Interviewer: A tyrosine on our target, glutathione S-transferase, meets a 67-residue minibinder through both packing and a hydrogen bond.

The target is: ATNEDLPLPCAGRCEAIRMLLADQEQEWKEDVVTMELWQKGEHKKLTCLFGQLPKFQDGNVTLYQSNAILRHLARSFGLYGKDQQEAAQLDMVNDGVEDLRLKYAQLIYQNYEAAQLDMVNDGVEDLRLKYAQLIYQNYVSQGRICIGQEISFADYNLVELLRNHLVLAPGCLASFPLLAAYVERVAARPHLHTYLQSTAHRDRPINGNGKQ

The starting binder is: SDDDRPITEADQKIVDFFGGVVPDDPDLRDEMFENMEALQEAIKKGDRKTFNKYMKGVGRVLKRLAQ

The predicted pose of the binder on its target:
Amino acid sequence: ATNEDLPLPCAGRCEAIRMLLADQEQEWKEDVVTMELWQKGEHKKLTCLFGQLPKFQDGNVTLYQSNAILRHLARSFGLYGKDQQEAAQLDMVNDGVEDLRLKYAQLIYQNYEAAQLDMVNDGVEDLRLKYAQLIYQNYVSQGRICIGQEISFADYNLVELLRNHLVLAPGCLASFPLLAAYVERVAARPHLHTYLQSTAHRDRPINGNGKQ
Amino acid sequence: SDDDRPITEADQKIVDFFGGVVPDDPDLRDEMFENMEALQEAIKKGDRKTFNKYMKGVGRVLKRLAQ
Repeated sequence: ATNEDLPLPCAGRCEAIRMLLADQEQEWKEDVVTMELWQKGEHKKLTCLFGQLPKFQDGNVTLYQSNAILRHLARSFGLYGKDQQEAAQLDMVNDGVEDLRLKYAQLIYQNYEAAQLDMVNDGVEDLRLKYAQLIYQNYVSQGRICIGQEISFADYNLVELLRNHLVLAPGCLASFPLLAAYVERVAARPHLHTYLQSTAHRDRPINGNGKQ
Repeated sequence: SDDDRPITEADQKIVDFFGGVVPDDPDLRDEMFENMEALQEAIKKGDRKTFNKYMKGVGRVLKRLAQ
């Protein structure tokens, strides 16, 4: 295999990073690589092993793991709250997003294991609503984006997760109108909105052909 | 599990969701990446049998993470 036939990148763990970079008006280059090319690559760009495990390069800085990259960018662009108290709360929120992601994956697998794949939307909706309600009650209901009045790295991560849920289960936020409004408000930010409407975003597998 | 059922858009959405699970443990992480690579290839080829095989691999990783 060679680098000329690499598949179109999945949304994966890179998508929150793409959303952050686009909203912050940054240009970046991307590669989707196999393990062989991963070990050879040294580029000033975002590299995605199998569309899932990001490597981010900027000058002499090389970072791995989506949340480390998000936090690094958050420090660079002022997306980490106004003070140490907000930063700690954003870390707690972002950990909750990752807990929620794992619970959704477990629920999806349980419904798949039972050979009920066509019913995934119904089964996923109940568990997801409970965890979205927890985040809503503790963070969004206070009239903030995640914690403060300014967008943070955790907002990109949470909105990415919730939009993926909306793809899997349309209407899943109907019982949480403030959370639904939150997702729409973040997605409507001018540069992020432009990115979310782009073919680069819409053509990725998890985002499908839909206008999410 | 039905090994001759066609691959659908829902299968891609589900695999993309699993792509967000990145274990801290290096051995589980390597296992998960192997499963995810195989699942994406199975989707590309329309190979439900291989898809079902590696979805069970995802299940094993998820069970380990729940402990």

How are its variants judged?

Designer: Structures and outcomes alike come from computed predictions, not measurements. Mutated residues are the binder's, and the residues they touch are the target's.

Interviewer: In helix 3, Gly59 grazes Tyr109 and Leu65 rests on Leu102. What happens to binding with Gly59→Leu/Leu65→Asp?

Designer: Predicted binding gets far weaker, with no reliable placement. Leucine may crowd Tyr109, and aspartate may suit nonpolar Leu102 poorly.

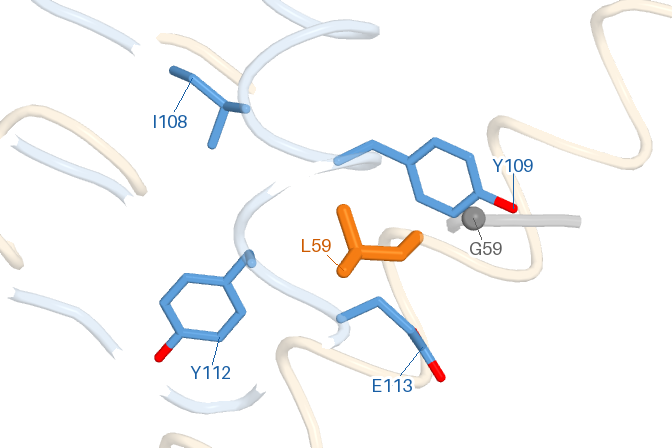
Gly59→Leu near Tyr109 and Tyr112, with the old side chain gray, the new orange and target residues blue. Each close-up shows one of several predicted models, with close polar atoms joined by dashes; only those that persist from model to model count as bonds in the text.

Interviewer: Asp16, in helix 1, touches Pro205 and hydrogen-bonds to Ile206's backbone; Glu37, in helix 2, has no steady partner. How does Asp16→Asn/Glu37→Met look?

Designer: Promising: modelled binding improves, making this the running best. Asn16 only leans on Ile206, while Met37 reaches Met35 and Trp38, plausibly covering a hydrophobic patch.

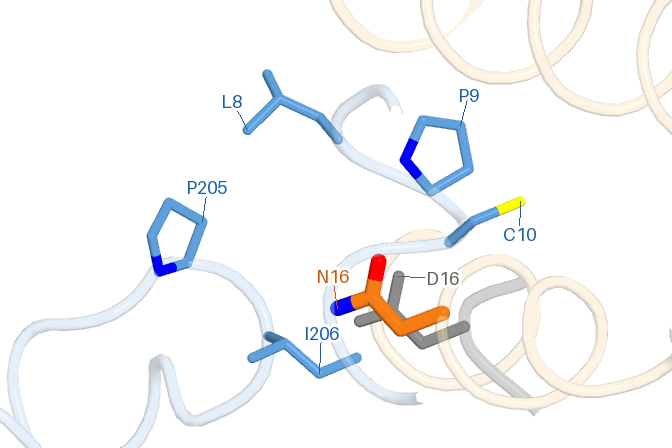
Asp16→Asn near target Pro205 and Ile206.

Interviewer: Asn16 touches Ile206, and Phe18 lies against Ala105, Ile108 and Tyr109. After Asn16→Met/Phe18→Ala, does the binder attach better?

Designer: No, it is predicted to attach less well. The binder shifts, and Met16 adds Asn164 and Leu168, but Ala18 holds nothing steadily. Losing the ring probably outweighs the gains.

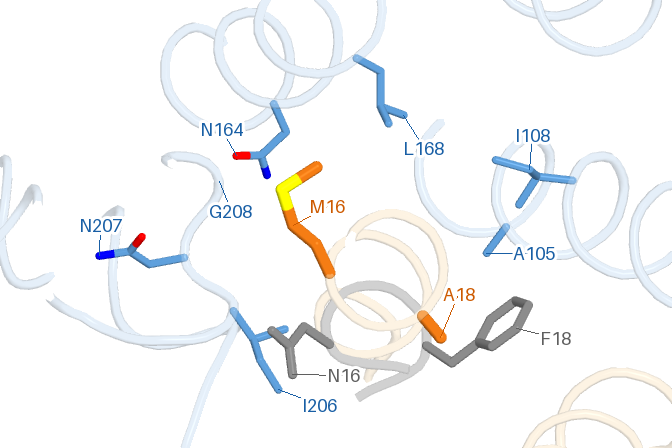
Asn16→Met/Phe18→Ala near target Ile108, Leu168 and Ile206.

Interviewer: Gly20, in helix 1, skims Arg13 and Arg101, Met55 meets Tyr109 and Tyr112, and Gly59 grazes Tyr109. Does Gly20→Glu/Met55→Val/Gly59→Leu compromise binding relative to the running best?

Designer: Yes, severely, in the prediction. No dependable arrangement emerges, though crowding at 59 is again a suspect.

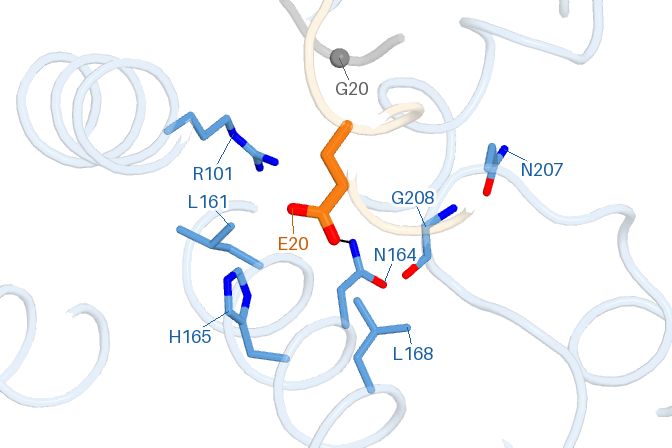
Gly20→Glu near target Arg101 and Asn164.

Interviewer: Gln40, in helix 2, lacks a steady contact, and Gly59 borders Tyr109. How does binding shift with Gln40→Glu/Gly59→Ser?

Designer: Computed binding shifts sharply downward. The binder moves, with Glu40 brushing Ala11 and Pro205, and Ser59 pressing on Tyr109. Even serine may be too large there.

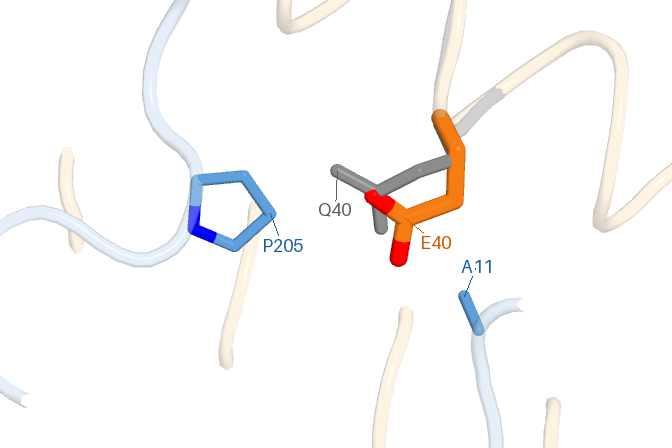
Gln40→Glu near target Ala11 and Pro205, with the old binder laid onto the new pose.

Interviewer: Phe17 nestles among Tyr104, Ala105, Ile108, Leu161, Asn164 and His165. Met37 covers Met35 and Trp38, and Met55 meets Tyr109 and Tyr112. What happens with Phe17→Leu/Met37→Ile/Met55→Asp?

Designer: Expected binding gets much weaker, and the placement is uncertain. Shorter side chains and a charge beside the tyrosines probably undermine hydrophobic packing.

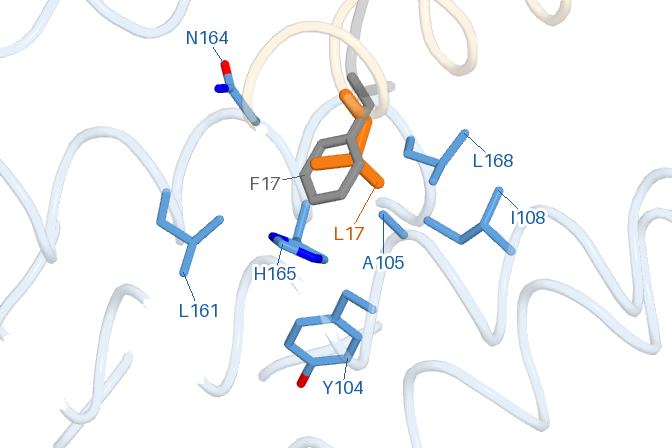
Phe17→Leu near target Tyr104, Ile108 and Leu161.

Interviewer: Gly19 skims Arg13. In helix 3, Arg48 hydrogen-bonds to Tyr112 and Lys63 has no regular partner. How does Gly19→Tyr/Arg48→Ile/Lys63→Glu look?

Designer: Very poor; predicted binding deteriorates greatly, leaving no trustworthy pose. Tyrosine may not fit at 19, and isoleucine's side chain cannot hydrogen-bond.

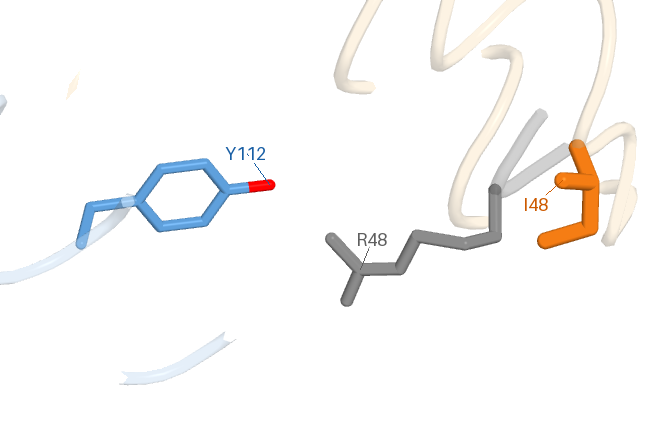
Arg48→Ile near target Tyr112, with the variant laid onto the earlier pose.

Interviewer: Phe18 rests on Ala105, Ile108 and Tyr109, while Lys63 is unengaged. Does Phe18→Ala/Lys63→Tyr attach better?

Designer: No, far less well as modelled, with no settled position. Both designs with Ala18 lose ground, suggesting that the ring matters.

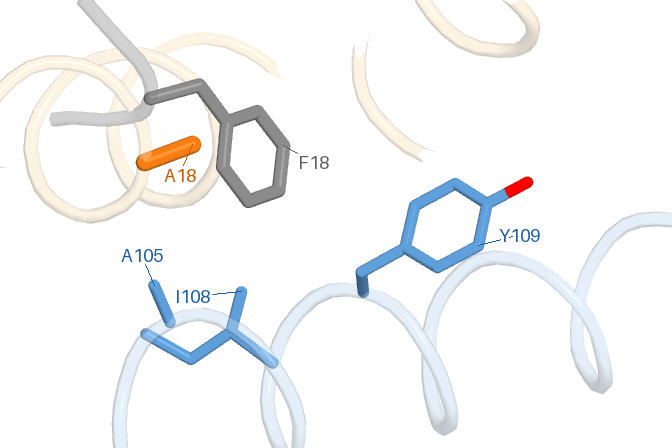
Phe18→Ala near target Ala105, Ile108 and Tyr109.

Interviewer: Asp11, in helix 1, grazes Tyr112, and Arg29, in helix 2, touches Gln52. Does Asp11→Phe/Arg29→His compromise binding?

Designer: No, it roughly matches the running best in the prediction, and isn't kept. Phe11 finds Leu117, while His29 retains Gln52 and hydrogen-bonds to Leu53's backbone. Why the extra contacts bring nothing is unclear.

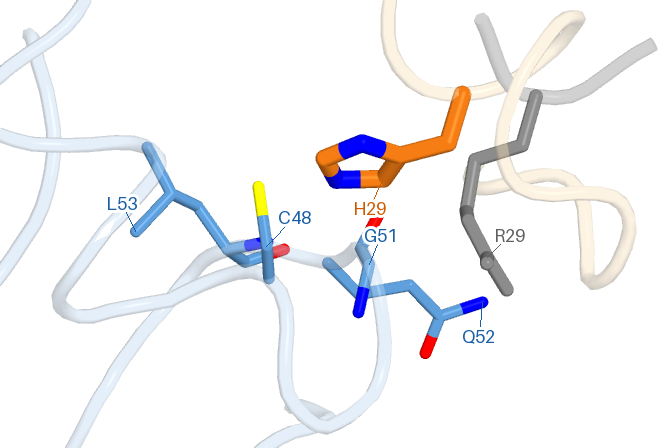
Arg29→His near target Gln52 and Leu53.

Interviewer: Gly20 skims Arg13 and Arg101, Met37 covers Met35 and Trp38, and Gln40 holds nothing steadily. How does binding shift with Gly20→Trp/Met37→Phe/Gln40→Val?

Designer: It is predicted to shift downward. Trp20 reaches Gly12, Arg101, Leu161, Asn164 and Ile206, Phe37 keeps methionine's partners, and Val40 meets Leu6 and Met35. But the binder moves, its Lys13 losing Leu168 and its Phe17 losing His165, perhaps displaced by tryptophan's bulk.

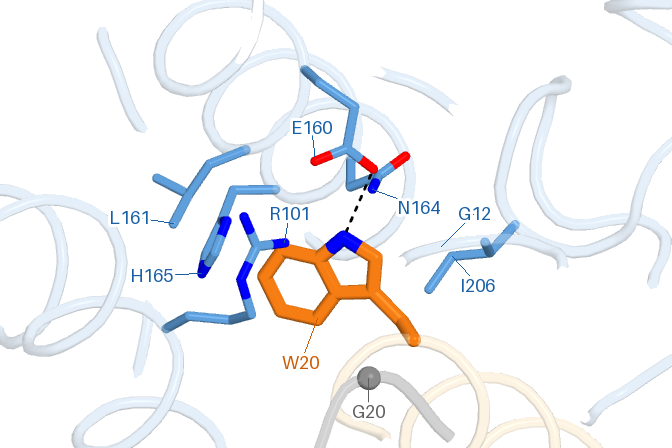
Gly20→Trp near target Arg101, Leu161 and Ile206.

Interviewer: In helix 1, Ile14 sits on Ile108 and Val15 has no lasting contact. What happens with Ile14→Tyr/Val15→Arg?

Designer: Nothing really; computed binding is roughly unchanged, so neither stays. Tyr14 adds Tyr112 and Arg15 brushes Asn207, but the binder shifts and its Phe17 loses Asn164. Gains and losses may cancel.

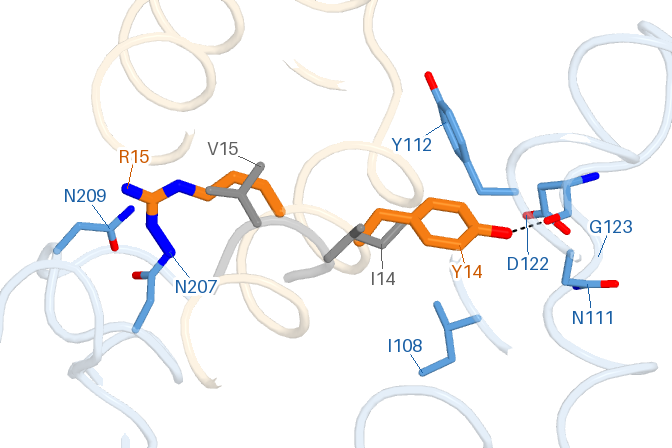
Ile14→Tyr/Val15→Arg near target Ile108, Tyr112 and Asn207.

Interviewer: Gly20 lightly touches Arg13 and Arg101, and Asp30, in helix 2, lacks a steady partner. How does Gly20→Thr/Asp30→Gln look?

Designer: Promising: predicted binding improves, and both carry forward. In a shifted pose, Thr20 hydrogen-bonds to Arg101 and meets Gly12 and Ile206, while Gln30 touches Thr47. A small polar residue seems to suit position 20. The Leu168 and His165 contacts lost with Trp20 go here too, so their loss alone cannot explain that setback.

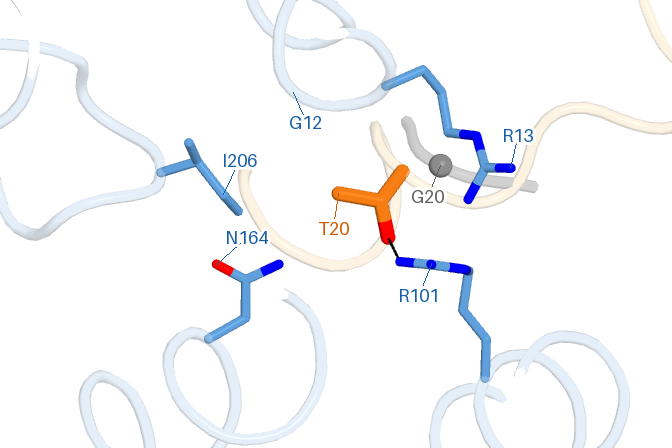
Gly20→Thr near target Gly12, Arg101 and Ile206.

Interviewer: Val22, in the loop after helix 1, lies against Arg13, Gln30 against Thr47, and Phe51, in helix 3, against Tyr112. Does Val22→Glu/Gln30→Glu/Phe51→Met attach better?

Designer: Yes, as modelled, and it becomes the running best. Glu22 forms a salt bridge with Arg13, touches Gln65 and hydrogen-bonds to Ser66's side chain and backbone. Glu30 meets Phe50, and Met51 keeps Tyr112. A carboxylate plausibly suits the polar site better than valine, though its share isn't isolated.

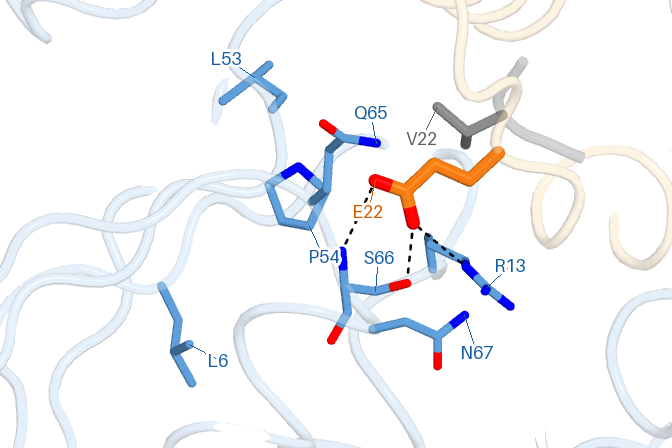
Val22→Glu near target Arg13, Gln65 and Ser66.

Interviewer: Phe17 fills the pocket around Tyr104, Ile108, Leu161 and Leu168. Thr20 touches Ile206 and hydrogen-bonds to Arg101 and, through its backbone, Arg13. Does Phe17→Glu/Thr20→Gln compromise binding?

Designer: Yes, it is predicted to. Glu17 hydrogen-bonds to Tyr104 and forms a salt bridge with Arg128, while Gln20 keeps threonine's hydrogen bonds. These apparently cannot replace the ring's broad packing.

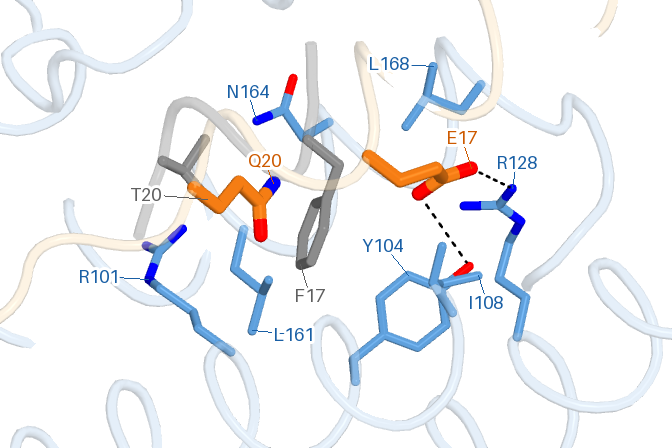
Phe17→Glu/Thr20→Gln near target Arg101, Tyr104 and Arg128.

Interviewer: Gly19 skims Gly12 and Arg13, loop residue Val21 brushes Arg101 and Ala105, and Lys56 grazes Tyr109. How does binding shift with Gly19→Ile/Val21→Gln/Lys56→Ile?

Designer: Modelled binding shifts steeply downward. Gln21 hydrogen-bonds to Arg101's backbone, but both isoleucines make only glancing contact. Binder Thr20 loses its bond to Arg101, and binder Phe17 loses Leu168, so added bulk may disturb this turn.

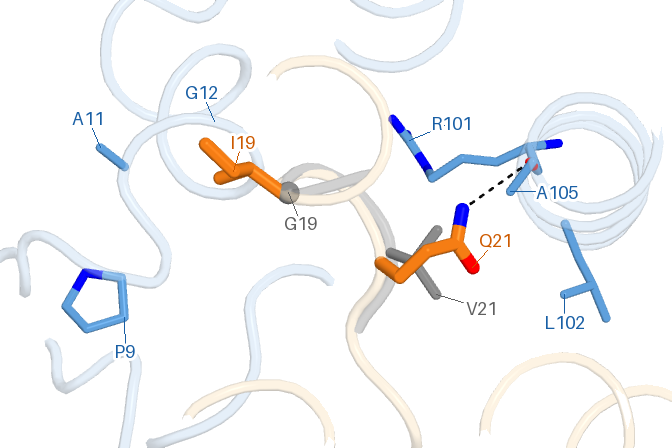
Gly19→Ile/Val21→Gln near target Gly12, Arg101 and Ala105.

Interviewer: Lys13 rests on Val167, while Gly19 and Val21 have those same light contacts. What happens with Lys13→Ile/Gly19→Glu/Val21→Pro?

Designer: Predicted binding gets far weaker, without a convincing placement. Tyrosine, isoleucine and glutamate at 19 all accompany large losses, so the turn may need glycine, although none appears alone.

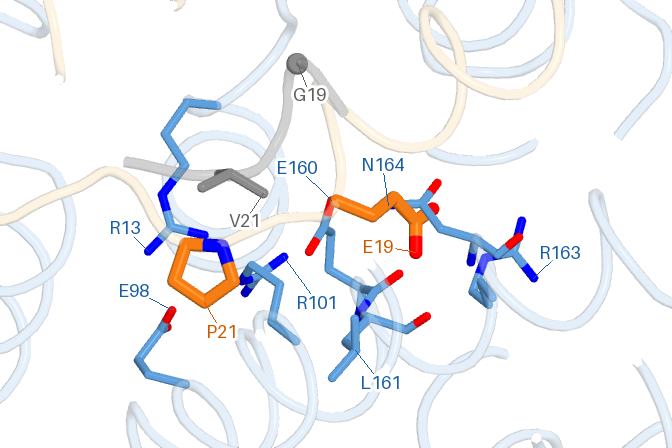
Gly19→Glu/Val21→Pro near target Arg13 and Arg101, with the variant laid onto the earlier pose.

Interviewer: In the binder's loops, Asp2 touches Gln116 and Asp24 skims Gln65. How does Asp2→Glu/Asp24→Glu look?

Designer: Unremarkable, with computed binding about unchanged, so neither is kept. The glutamates just brush the same partners, and binder Glu30 loses Phe50. Keeping the charges probably makes these mild changes.

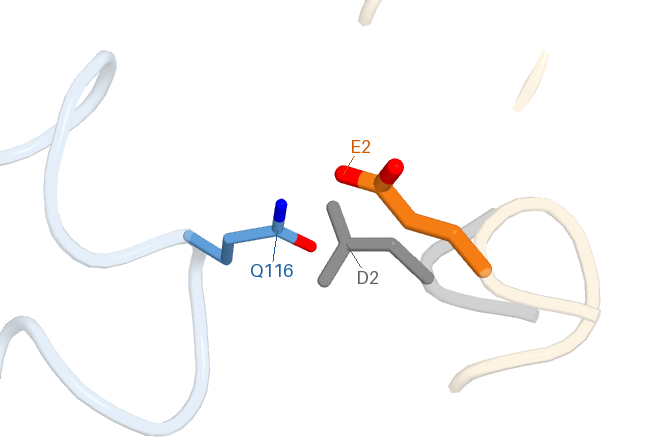
Asp2→Glu near target Gln116.

Interviewer: Which design is best overall?

Designer: The one combining Asp16→Asn/Gly20→Thr/Val22→Glu/Asp30→Glu/Glu37→Met/Phe51→Met. It is predicted to bind far better than the start, with a confidently modelled interface.

Its sequence is: SDDDRPITEADQKIVNFFGTVEPDDPDLREEMFENMMALQEAIKKGDRKTMNKYMKGVGRVLKRLAQ

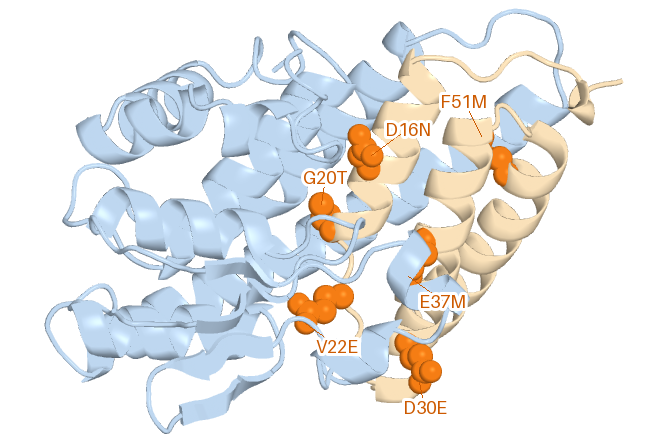
The final complex, with the target pale blue, the binder pale orange and side chains that differ from the start as orange spheres.

Interviewer: What does this target want from a binder?

Designer: The predictions favor phenylalanines at binder positions 17 and 18, against the largely hydrophobic target surface around Ile108. Beside them, they favor a small hydrogen-bonding residue at 20 for Arg101 and a carboxylate at 22 for Arg13 and Ser66. Methionine at 37 suits Met35 and Trp38, while nonpolar side chains at 51, 55, 62 and 65 follow the target helix from Tyr112 to Leu102.

Because the mutations come in groups, these preferences are inferences. With that caution, the predictions argue against replacing the binder's Gly19 or Gly59, removing either ring at 17 or 18, adding bulk at 20, or putting an acidic side chain at 17, 55 or 65.